The target is the sigma 54 modulation protein / S30EA ribosomal protein from Flavobacteriales.

Target sequence: MEILINTDHNVESSEEMIAYYKSEIQDDFERFNEHLTRIEVKISDENGEKFSERDKKCVMEARLKGMQPFVVTSHEDTVKKAVKDASNKLKKSLDSTMGRLSDH

Starting antibody Fv, numbered sequentially along each chain: VH: EVQLLESGGGLVQPGGSLRLSCAASGFTFSSRVMSWVRQAPGKGLEWVSAISDKGTFTYYADSVKGRFTISRDNSKNTLYLQMNSLRAEDTAVYYCAKLSFRSAYWGQGTLVTVSS VL: DIQMTQSPSSLSASVGDRVTITCRASQSIDDEVNWYQQKPGKAPKLLIYAASSLASGVPSRFSGSGSGTDFTLTISSLQPEDFATYYCQQNERYGRYTFGQGTKVEIK

Modelled complex:
């Protein structure tokens, strides 16, 4: 599968950060690799002028072979927490779907 | 299953060089940050080096900076550690590791002995 | 680099004892601590990630807690197979992971 990570300009971003999160997301979703074509991640700061809020947003979309995509959203106080939480939510959705497919 | 297999350890004199290899299987190696961690006999774990998935970013412990070079060949699923100007304090078991947020996989280790 | 200071360096305990090991980071690292168990001649095994989350296949007698700079690994009732050396590890910095010095848990 392919992993695409995009940030808006309100979020500090670097090639190094992107490489790090790609590695972590690949690790989290390795067991789904044969079912997924792509994971798309969008990281944004919804409140660029405020502080101490859950203002980091992560939208994570899994595109599956022959199925509708799964999309989750997370809001946390750091980018790392938002990515971790979105990954957990997306894995739960994929597990539920894969469980139904294997139950036939 | 994830497997990491180190090789290239051995006996070398101070000032010498060795190249360690780590063969990886059971995961998408080309998409992962990889690490070397060492352990001197009877001592604790010491992180040595890490490398990004494409090799663009490399990281070294101060104790090895300038003497060791981490590299990878993604077409061969292999991680490398080139060790130059070896010292007695570099004597250790060297582990290849995939260290992540929620998981860690370690090889069996390869022994490097630096001795006259 | 972020230093991880682990204590005690060793302890003696009996089967059934409650064991507590602590780790302090030189700066705040949120929950970015992993705990490892290592037996002689073996590679380390992950026990706890994200300070408090139990790794797959690890017995529930192991638990972790803490945030910021102070972290704890607890074994609620020590078993014969738990005599080993335990390490904390920070993973806050990209690629620059560091370990505590280790705590050896020995049979009393």
């Amino acid at each position: 599968m392919e992993i695409l990570i995009n940030t808006d300009h309100n979020v500090e971003s670097s090639e190094e950060m992107i490489a790090y999160y790609k590695s972590e997301i690949q690790d989290d979703f390795e067991r789904f690799n044969e079912h997924l074509t792509r994971i798309e991640v969008k990281i944004s700061d919804e409140n660029g002028e405020k502080f101490s809020e859950r203002d980091k947003k992560c939208v994570m979309e899994a595109r599956l072979k022959g199925m509708q995509p799964f999309v989750v959203t997370s809001h946390e106080d750091t980018v790392k927490k938002a990515v971790k939480d979105a990954s957990n939510k997306l894995k739960k959705s994929l597990d539920s779907t894969m469980g139904r497919l294997s139950d036939h | 299953e994830v497997q990491l297999l180190e090789s290239g350890g051995g006996l070398v004199q101070p000032g010498g060089s060795l190249r360690l290899s780590c063969a990886a299987s059971g995961f998408t190696f080309s998409s992962r940050v990889m690490s070397w961690v060492r352990q001197a006999p009877g001592k604790g774990l010491e992180w040595v080096s890490a490398i990004s998935d494409k090799g663009t970013f490399t990281y070294y412990a101060d104790s090895v900076k300038g003497r060791f070079t981490i590299s990878r060949d993604n077409s061969k699923n292999t991680l490398y550690l080139q060790m130059n100007s070896l010292r007695a304090e570099d004597t250790a078991v060297y582990y290849c590791a995939k260290l992540s947020f929620r998981s860690a996989y370690w090889g069996q280790g390869t022994l490097v002995t630096v001795s006259s | 680099d972020i230093q991880m200071t682990q204590s005690p360096s060793s302890l003696s305990a009996s089967v059934g004892d409650r064991v507590t090991i602590t780790c302090r980071a030189s700066q705040s690292i949120d929950d970015e601590v992993n705990w490892y168990q290592q037996k002689p001649g073996k590679a380390p095994k992950l026990l706890i990630y994200a300070a408090s989350s139990l790794a797959s296949g690890v017995p529930s007698r192991f638990s972790g807690s803490g945030s910021g700079t102070d972290f704890t690994l607890t074994i609620s009732s020590l078993q014969p197979e738990d005599f080993a050396t335990y390490y904390c590890q920070q993973n806050e910095r990209y690629g620059r992971y560091t370990f505590g010095q280790g705590t050896k848990v020995e049979i009393k």

Nothing here comes from experiment, and both the structures and the effects on binding are computational predictions.

The first mutant, VH Leu99His/VL Asp30Met, is predicted to be severely damaging relative to the starting design. VH position 99 only grazes target Glu24 with either side chain, whereas VL Asp30 gives up a salt bridge to target Lys81 for a methionine resting on target Thr78. VH Arg32 also shifts from target Gln26 and Glu30 toward Ser23. Lost charge pairing is a plausible cause, though the two substitutions cannot be separated. The starting design remains the incumbent.

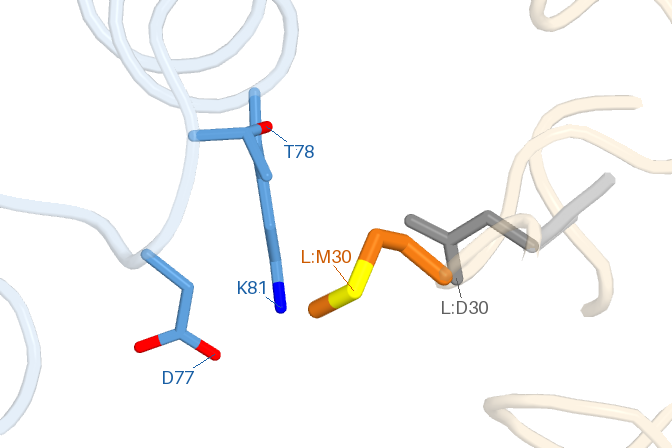
VL Asp30Met, with the old side chain in gray, the new one in orange, and target Asp77, Thr78 and Lys81 in blue. Each close-up shows one of several predicted models, with close polar atoms joined by dashes; only those that persist from model to model count as bonds in the text.

VH Phe57Leu is predicted to be tolerated. Leucine lies against target Glu15 and Glu16 as the phenylalanine does, and its CDR-H2 neighbor VH Thr56 gains a hydrogen bond to target Glu15. An aliphatic side chain apparently covers this patch about as well as a ring, but with no clear gain the incumbent keeps phenylalanine.

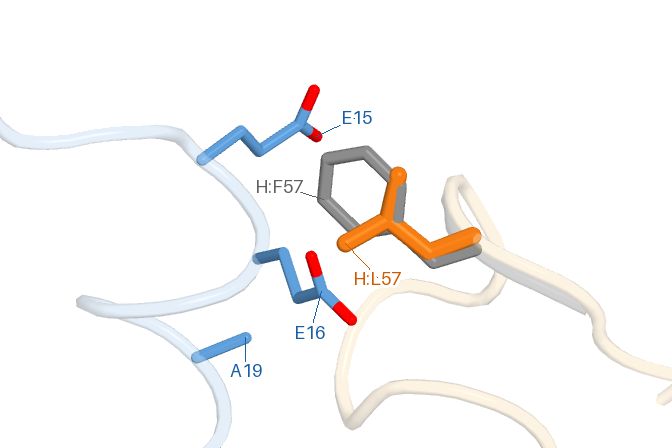
VH Phe57Leu beside target Glu15, Glu16 and Ala19.

With VH Phe27Arg/VL Tyr97Gly, predicted binding is reduced. The original rings only brush target Glu30 and Tyr20, respectively, and neither replacement holds a contact. Although VH Lys98 gains a salt bridge to target Glu24, hydrogen bonds disappear between VH Thr28 and target Glu30 and between VH Ser103 and target Asp27. One or both rings may therefore help position the loops that do the touching.

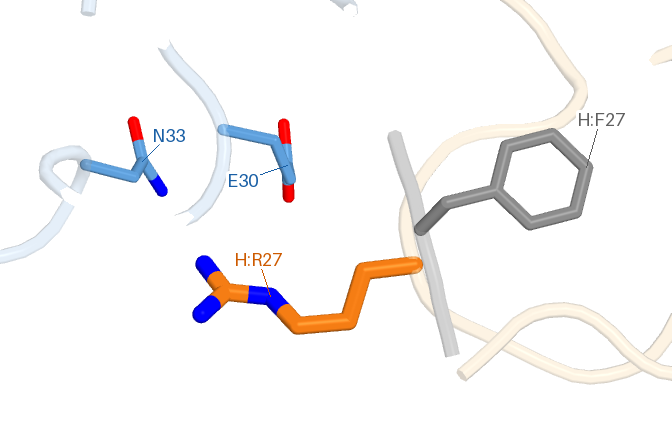
VH Phe27Arg near target Glu30 and Asn33.

VH Ser31Arg/Phe57Ala is predicted to be damaging. The CDR-H1 arginine keeps the serine's contact with target Gln26 and reaches the backbone of target Met1. The alanine is too short to cover target Glu15 and Glu16, and VH Tyr59 loses its hydrogen bond to the latter. Uncovering that patch may outweigh the hydrogen bonds gained elsewhere, though the arginine could carry its own cost.

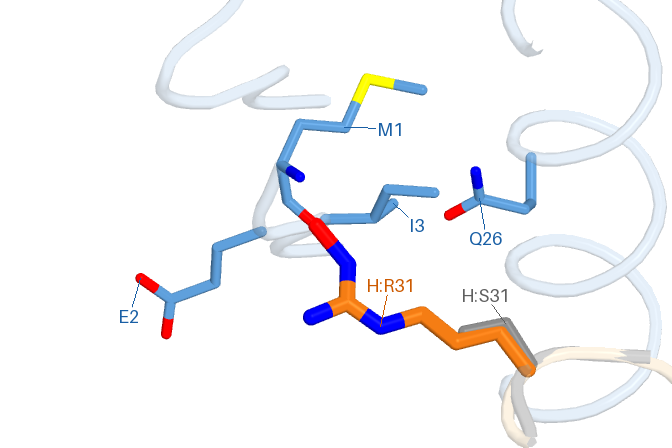
VH Ser31Arg with target Met1, Glu2, Ile3 and Gln26.

VL Arg93Glu is predicted to be advantageous and becomes the incumbent. Neither side chain at this CDR-L3 position makes a lasting contact with the target, so contacts do not explain the gain. One possibility is longer-range electrostatics: VL faces target Lys80, Lys81 and Lys84, a surface that should suit an acid better than an arginine.

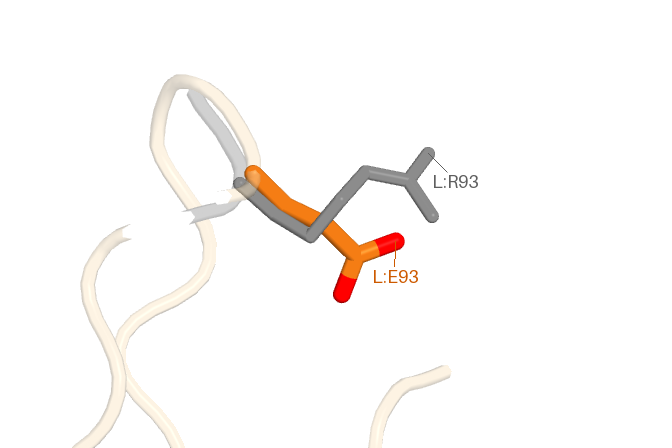
VL Arg93Glu, with no target residue close enough to be drawn.

On this new background, VH Arg32Asn reduces predicted binding. The CDR-H1 arginine hydrogen-bonds to target Ser23, lies along target Gln26 and Asp27, and forms a salt bridge with that aspartate. Asparagine, shorter and neutral, scarcely reaches these residues, and the hydrogen bond from VH Ser100 to target Asp27 goes too. Reach and charge probably both matter here.

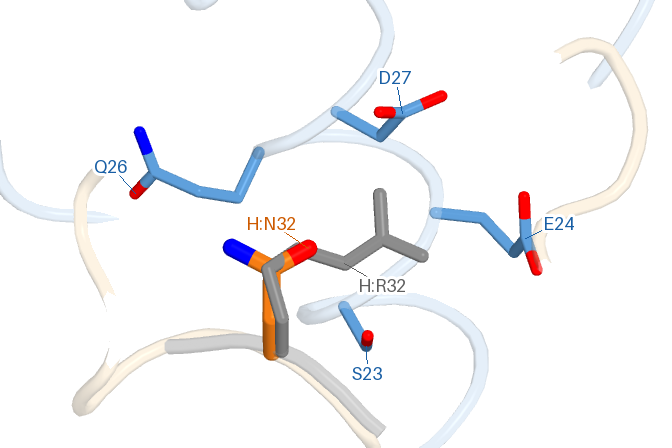
VH Arg32Asn facing target Ser23, Glu24, Gln26 and Asp27.

The pair VH Ser31Leu/Phe57Tyr is predicted to be damaging. Leucine still touches target Gln26. Tyrosine stays on target Glu15 and Glu16 and adds a hydrogen bond to the latter's backbone, but drops the incumbent's contact with target Ala19. VL gains contacts with the target lysines, while VH Thr28 loses its backbone hydrogen bond to target Glu30. These mixed changes do not single out either substitution.

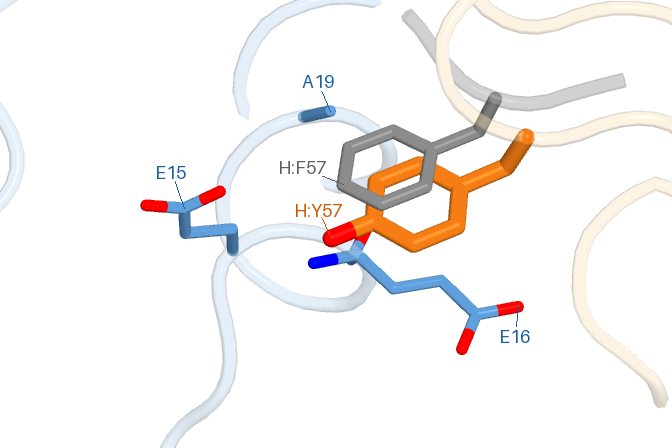
VH Phe57Tyr beside target Glu15, Glu16 and Ala19.

Predicted binding is sharply reduced for VH Arg32Phe/Phe57Ser. The complex cannot be modelled reliably, so only the old contacts are known: the arginine's with target Ser23, Gln26 and Asp27, and the ring's with target Glu15, Glu16 and Ala19. Disturbing both patches at once could account for the size of the loss.

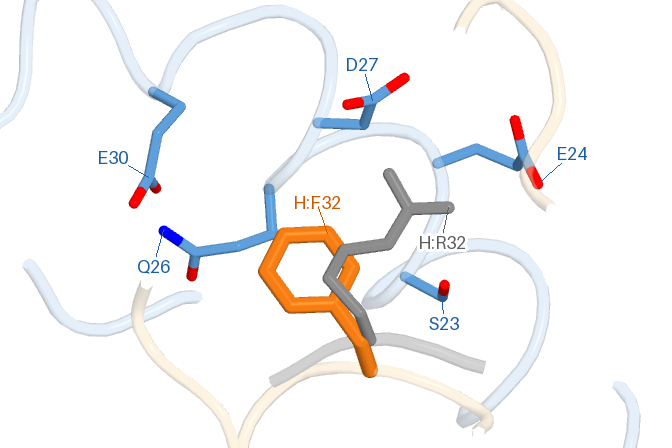
VH Arg32Phe with target Ser23, Glu24, Gln26, Asp27 and Glu30.

VH Tyr59Leu, in CDR-H2, is predicted to be damaging. Tyrosine both leans on target Glu16 and hydrogen-bonds to it, whereas leucine has no hydroxyl and hardly meets the glutamate. VH Arg102 also loses its packing against target Lys84. Unlike VH position 57, this site seems to need more than leucine offers, perhaps a donor at the end of a long side chain.

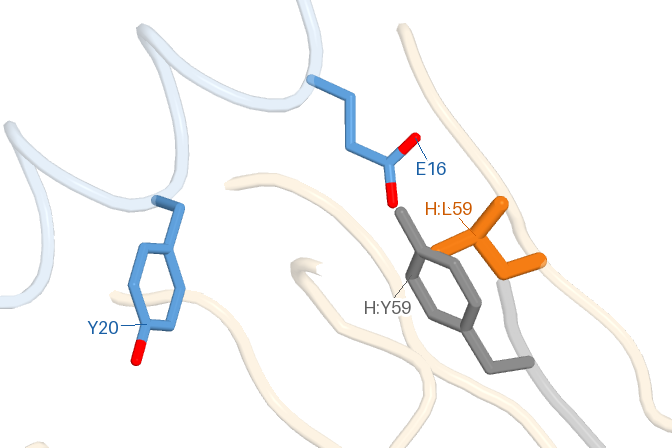
VH Tyr59Leu near target Glu16 and Tyr20.

The CDR-L1 charge reversal VL Glu32Lys greatly reduces predicted binding. The glutamate sits against target Lys80 and pairs with target Lys84, while the mutant has no dependable placement on the target. The likely reason is that a salt bridge gives way to repulsion among lysines.

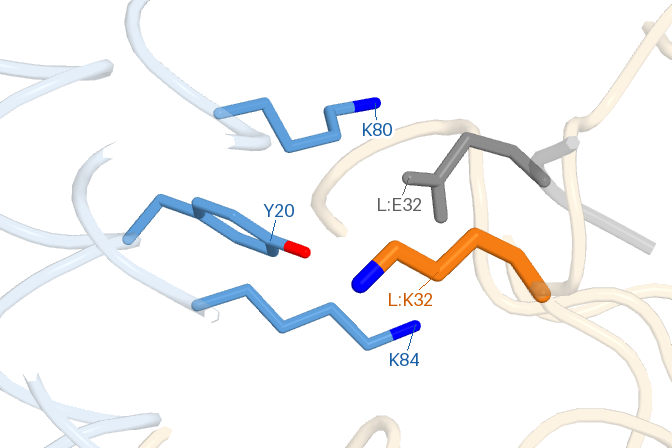
VL Glu32Lys with target Tyr20, Lys80 and Lys84.

With VH Ser31Gly/Val33Ile, predicted binding is improved. Glycine exchanges the serine's contact with target Gln26 for a backbone hydrogen bond to target Ser23. Isoleucine preserves the valine's packing and backbone hydrogen bond at target Ser23, and the larger side chain also reaches target Tyr20. Between them, VH Arg32 leaves target Gln26 and moves its salt bridge from target Asp27 to Glu24, while the VL Asn91 backbone gains a hydrogen bond to target Lys80. A more accommodating backbone and fuller hydrophobic packing may both help, but neither is tested alone. Both substitutions join VL Arg93Glu in the incumbent.

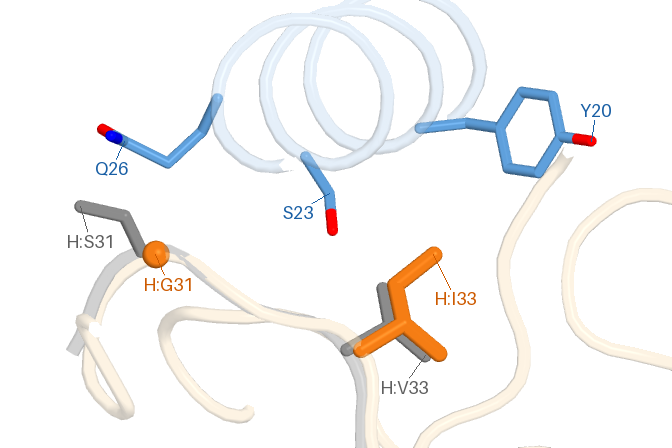
VH Ser31Gly/Val33Ile beside target Tyr20, Ser23 and Gln26.

VL Tyr94Leu leaves predicted binding essentially unchanged. Either CDR-L3 side chain nestles against target Glu16, Met17 and Tyr20, suggesting that hydrophobic bulk matters more here than the ring or its hydroxyl. The incumbent retains tyrosine.

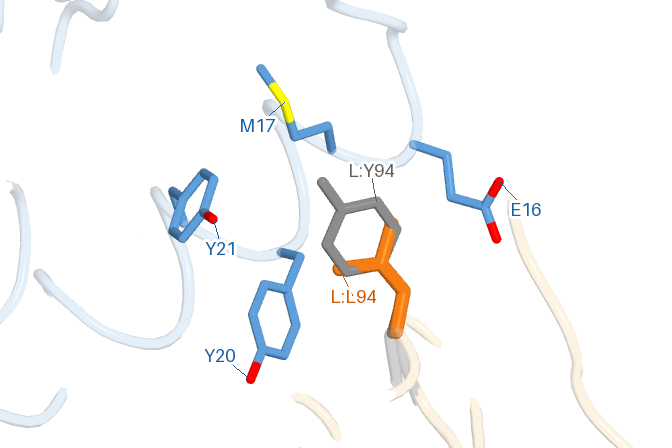
VL Tyr94Leu with target Glu16, Met17, Tyr20 and Tyr21.

VH Lys98Glu is predicted to be severely damaging. The lysine, at the base of CDR-H3, forms a salt bridge with target Asp27, and no trustworthy bound arrangement emerges for the mutant. A carboxylate here would presumably repel that aspartate, which also accepts hydrogen bonds from VH Ser100 and VH Ser103.

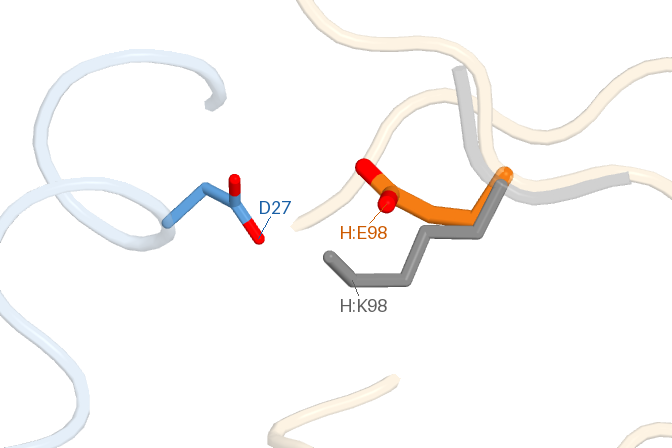
VH Lys98Glu, laid onto the earlier design's pose, with target Asp27.

For VH Thr28Ile/Ser100Lys, predicted binding is reduced. Isoleucine touches target Gln26 and Glu30 and keeps the backbone hydrogen bond to the latter, but cannot reproduce the one from the threonine hydroxyl. Lysine abandons the serine's hydrogen bond to target Asp27 and engages target Tyr20 instead. VH Arg32 meanwhile swings from target Ser23 and Glu24 to salt bridges with target Asp27 and Glu30. Losing either hydroxyl, or this rearrangement, could be responsible.

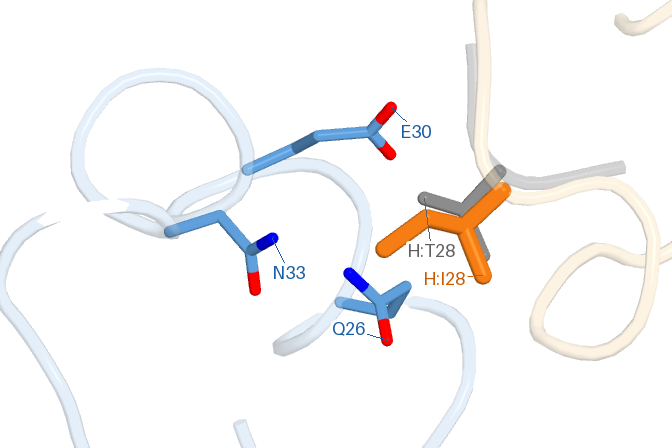
VH Thr28Ile near target Gln26, Glu30 and Asn33.

VL Glu32Asp is predicted to be tolerated, without displacing the incumbent. The shorter acid still rests on target Lys80 and pairs with target Lys84, and it adds a salt bridge to the former with no evident net benefit. Set beside the lysine mutant, this suggests that charge matters more than length at this position.

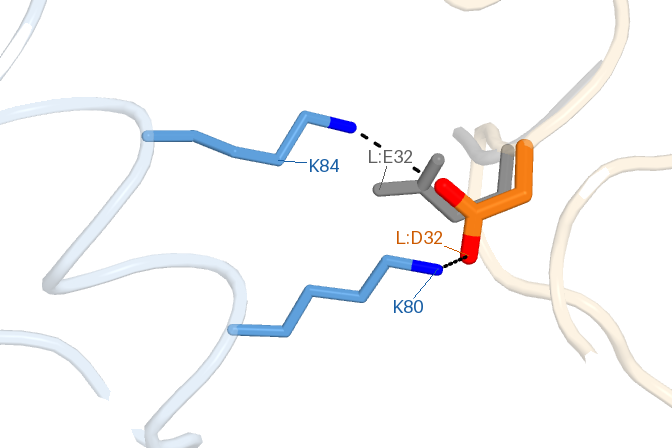
VL Glu32Asp beside target Lys80 and Lys84.

Predicted binding is about unchanged with VL Glu92Asp, and the incumbent stands. Both CDR-L3 acids hold target Lys80 through a salt bridge and a backbone hydrogen bond. The flexible lysine can probably absorb the difference of one methylene.

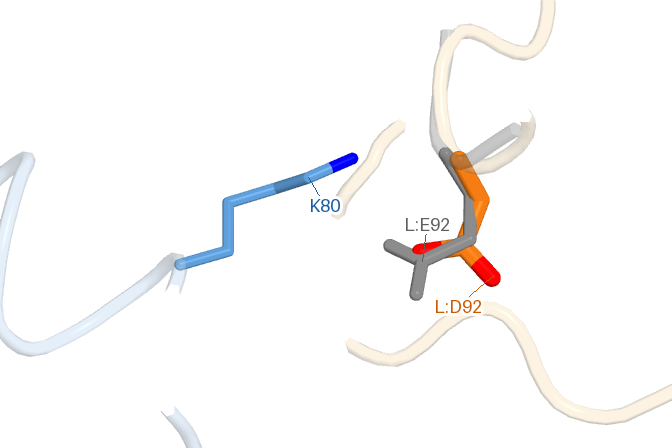
VL Glu92Asp with target Lys80.

VH Phe101Ala is predicted to be tolerated, though it is not carried forward. The CDR-H3 ring lies among target Tyr20, Tyr21, Glu24, Lys80 and Lys84, and alanine retains only the backbone hydrogen bond to target Glu24. Contacts do not readily explain why so much packing is dispensable. Adjustments in CDR-H1 may compensate, as VH Phe27 settles on target Glu30 and VH Arg32 trades target Glu24 for Gln26 and a salt bridge to Asp27.

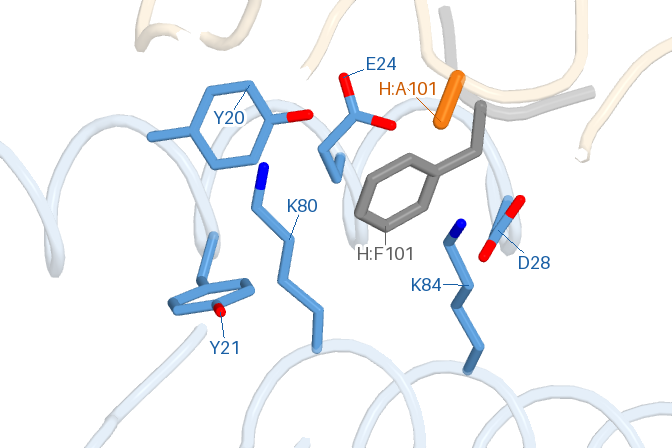
VH Phe101Ala among target Tyr20, Tyr21, Glu24, Asp28, Lys80 and Lys84.

The best design overall carries VH Ser31Gly/Val33Ile and VL Arg93Glu. Its predicted binding is improved over the start, and its interface is modelled with confidence.

Final sequence: VH: EVQLLESGGGLVQPGGSLRLSCAASGFTFSGRIMSWVRQAPGKGLEWVSAISDKGTFTYYADSVKGRFTISRDNSKNTLYLQMNSLRAEDTAVYYCAKLSFRSAYWGQGTLVTVSS VL: DIQMTQSPSSLSASVGDRVTITCRASQSIDDEVNWYQQKPGKAPKLLIYAASSLASGVPSRFSGSGSGTDFTLTISSLQPEDFATYYCQQNEEYGRYTFGQGTKVEIK

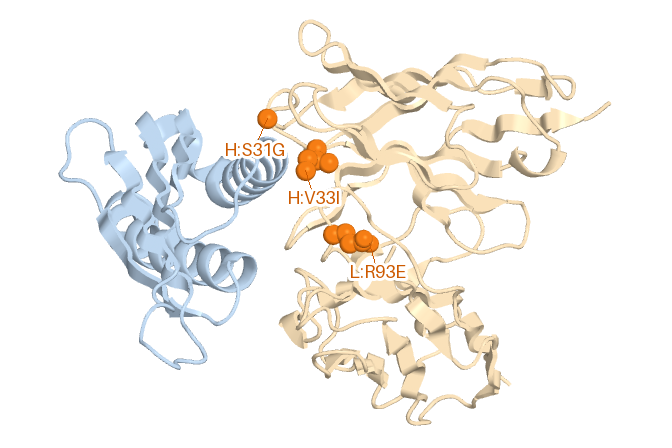
The final complex, with the target in pale blue, the binder in pale orange and the side chains that differ from the start as orange spheres.

Against this target, the predictions favor a binder that matches two oppositely charged helical surfaces. Toward the acidic stretch around target Glu24 and Asp27, they favor long, basic side chains at VH Arg32 and VH Lys98. Small hydroxyl side chains at VH Thr28 and VH Ser100 appear useful too, although they are tested only together, and the salt bridge from VH Arg102 to target Asp28 is untested. Toward target Lys80, Lys81 and Lys84, they favor an acidic VL: either glutamate or aspartate at positions 32 and 92, glutamate over arginine at 93, and probably aspartate at 30.

Around those charges, the predictions favor VH Gly31 together with VH Ile33 against target Tyr20 and Ser23, and VH Tyr59 against target Glu16. Leucine serves about as well as the original rings at VH 57 and VL 94, and VH 101 accepts alanine despite its extensive contacts. The changes to avoid are shortening and neutralizing VH Arg32, replacing VH Tyr59 with leucine, stripping the rings from VH 27 and VL 97 together and, above all, reversing the charge at VH 98 or VL 32.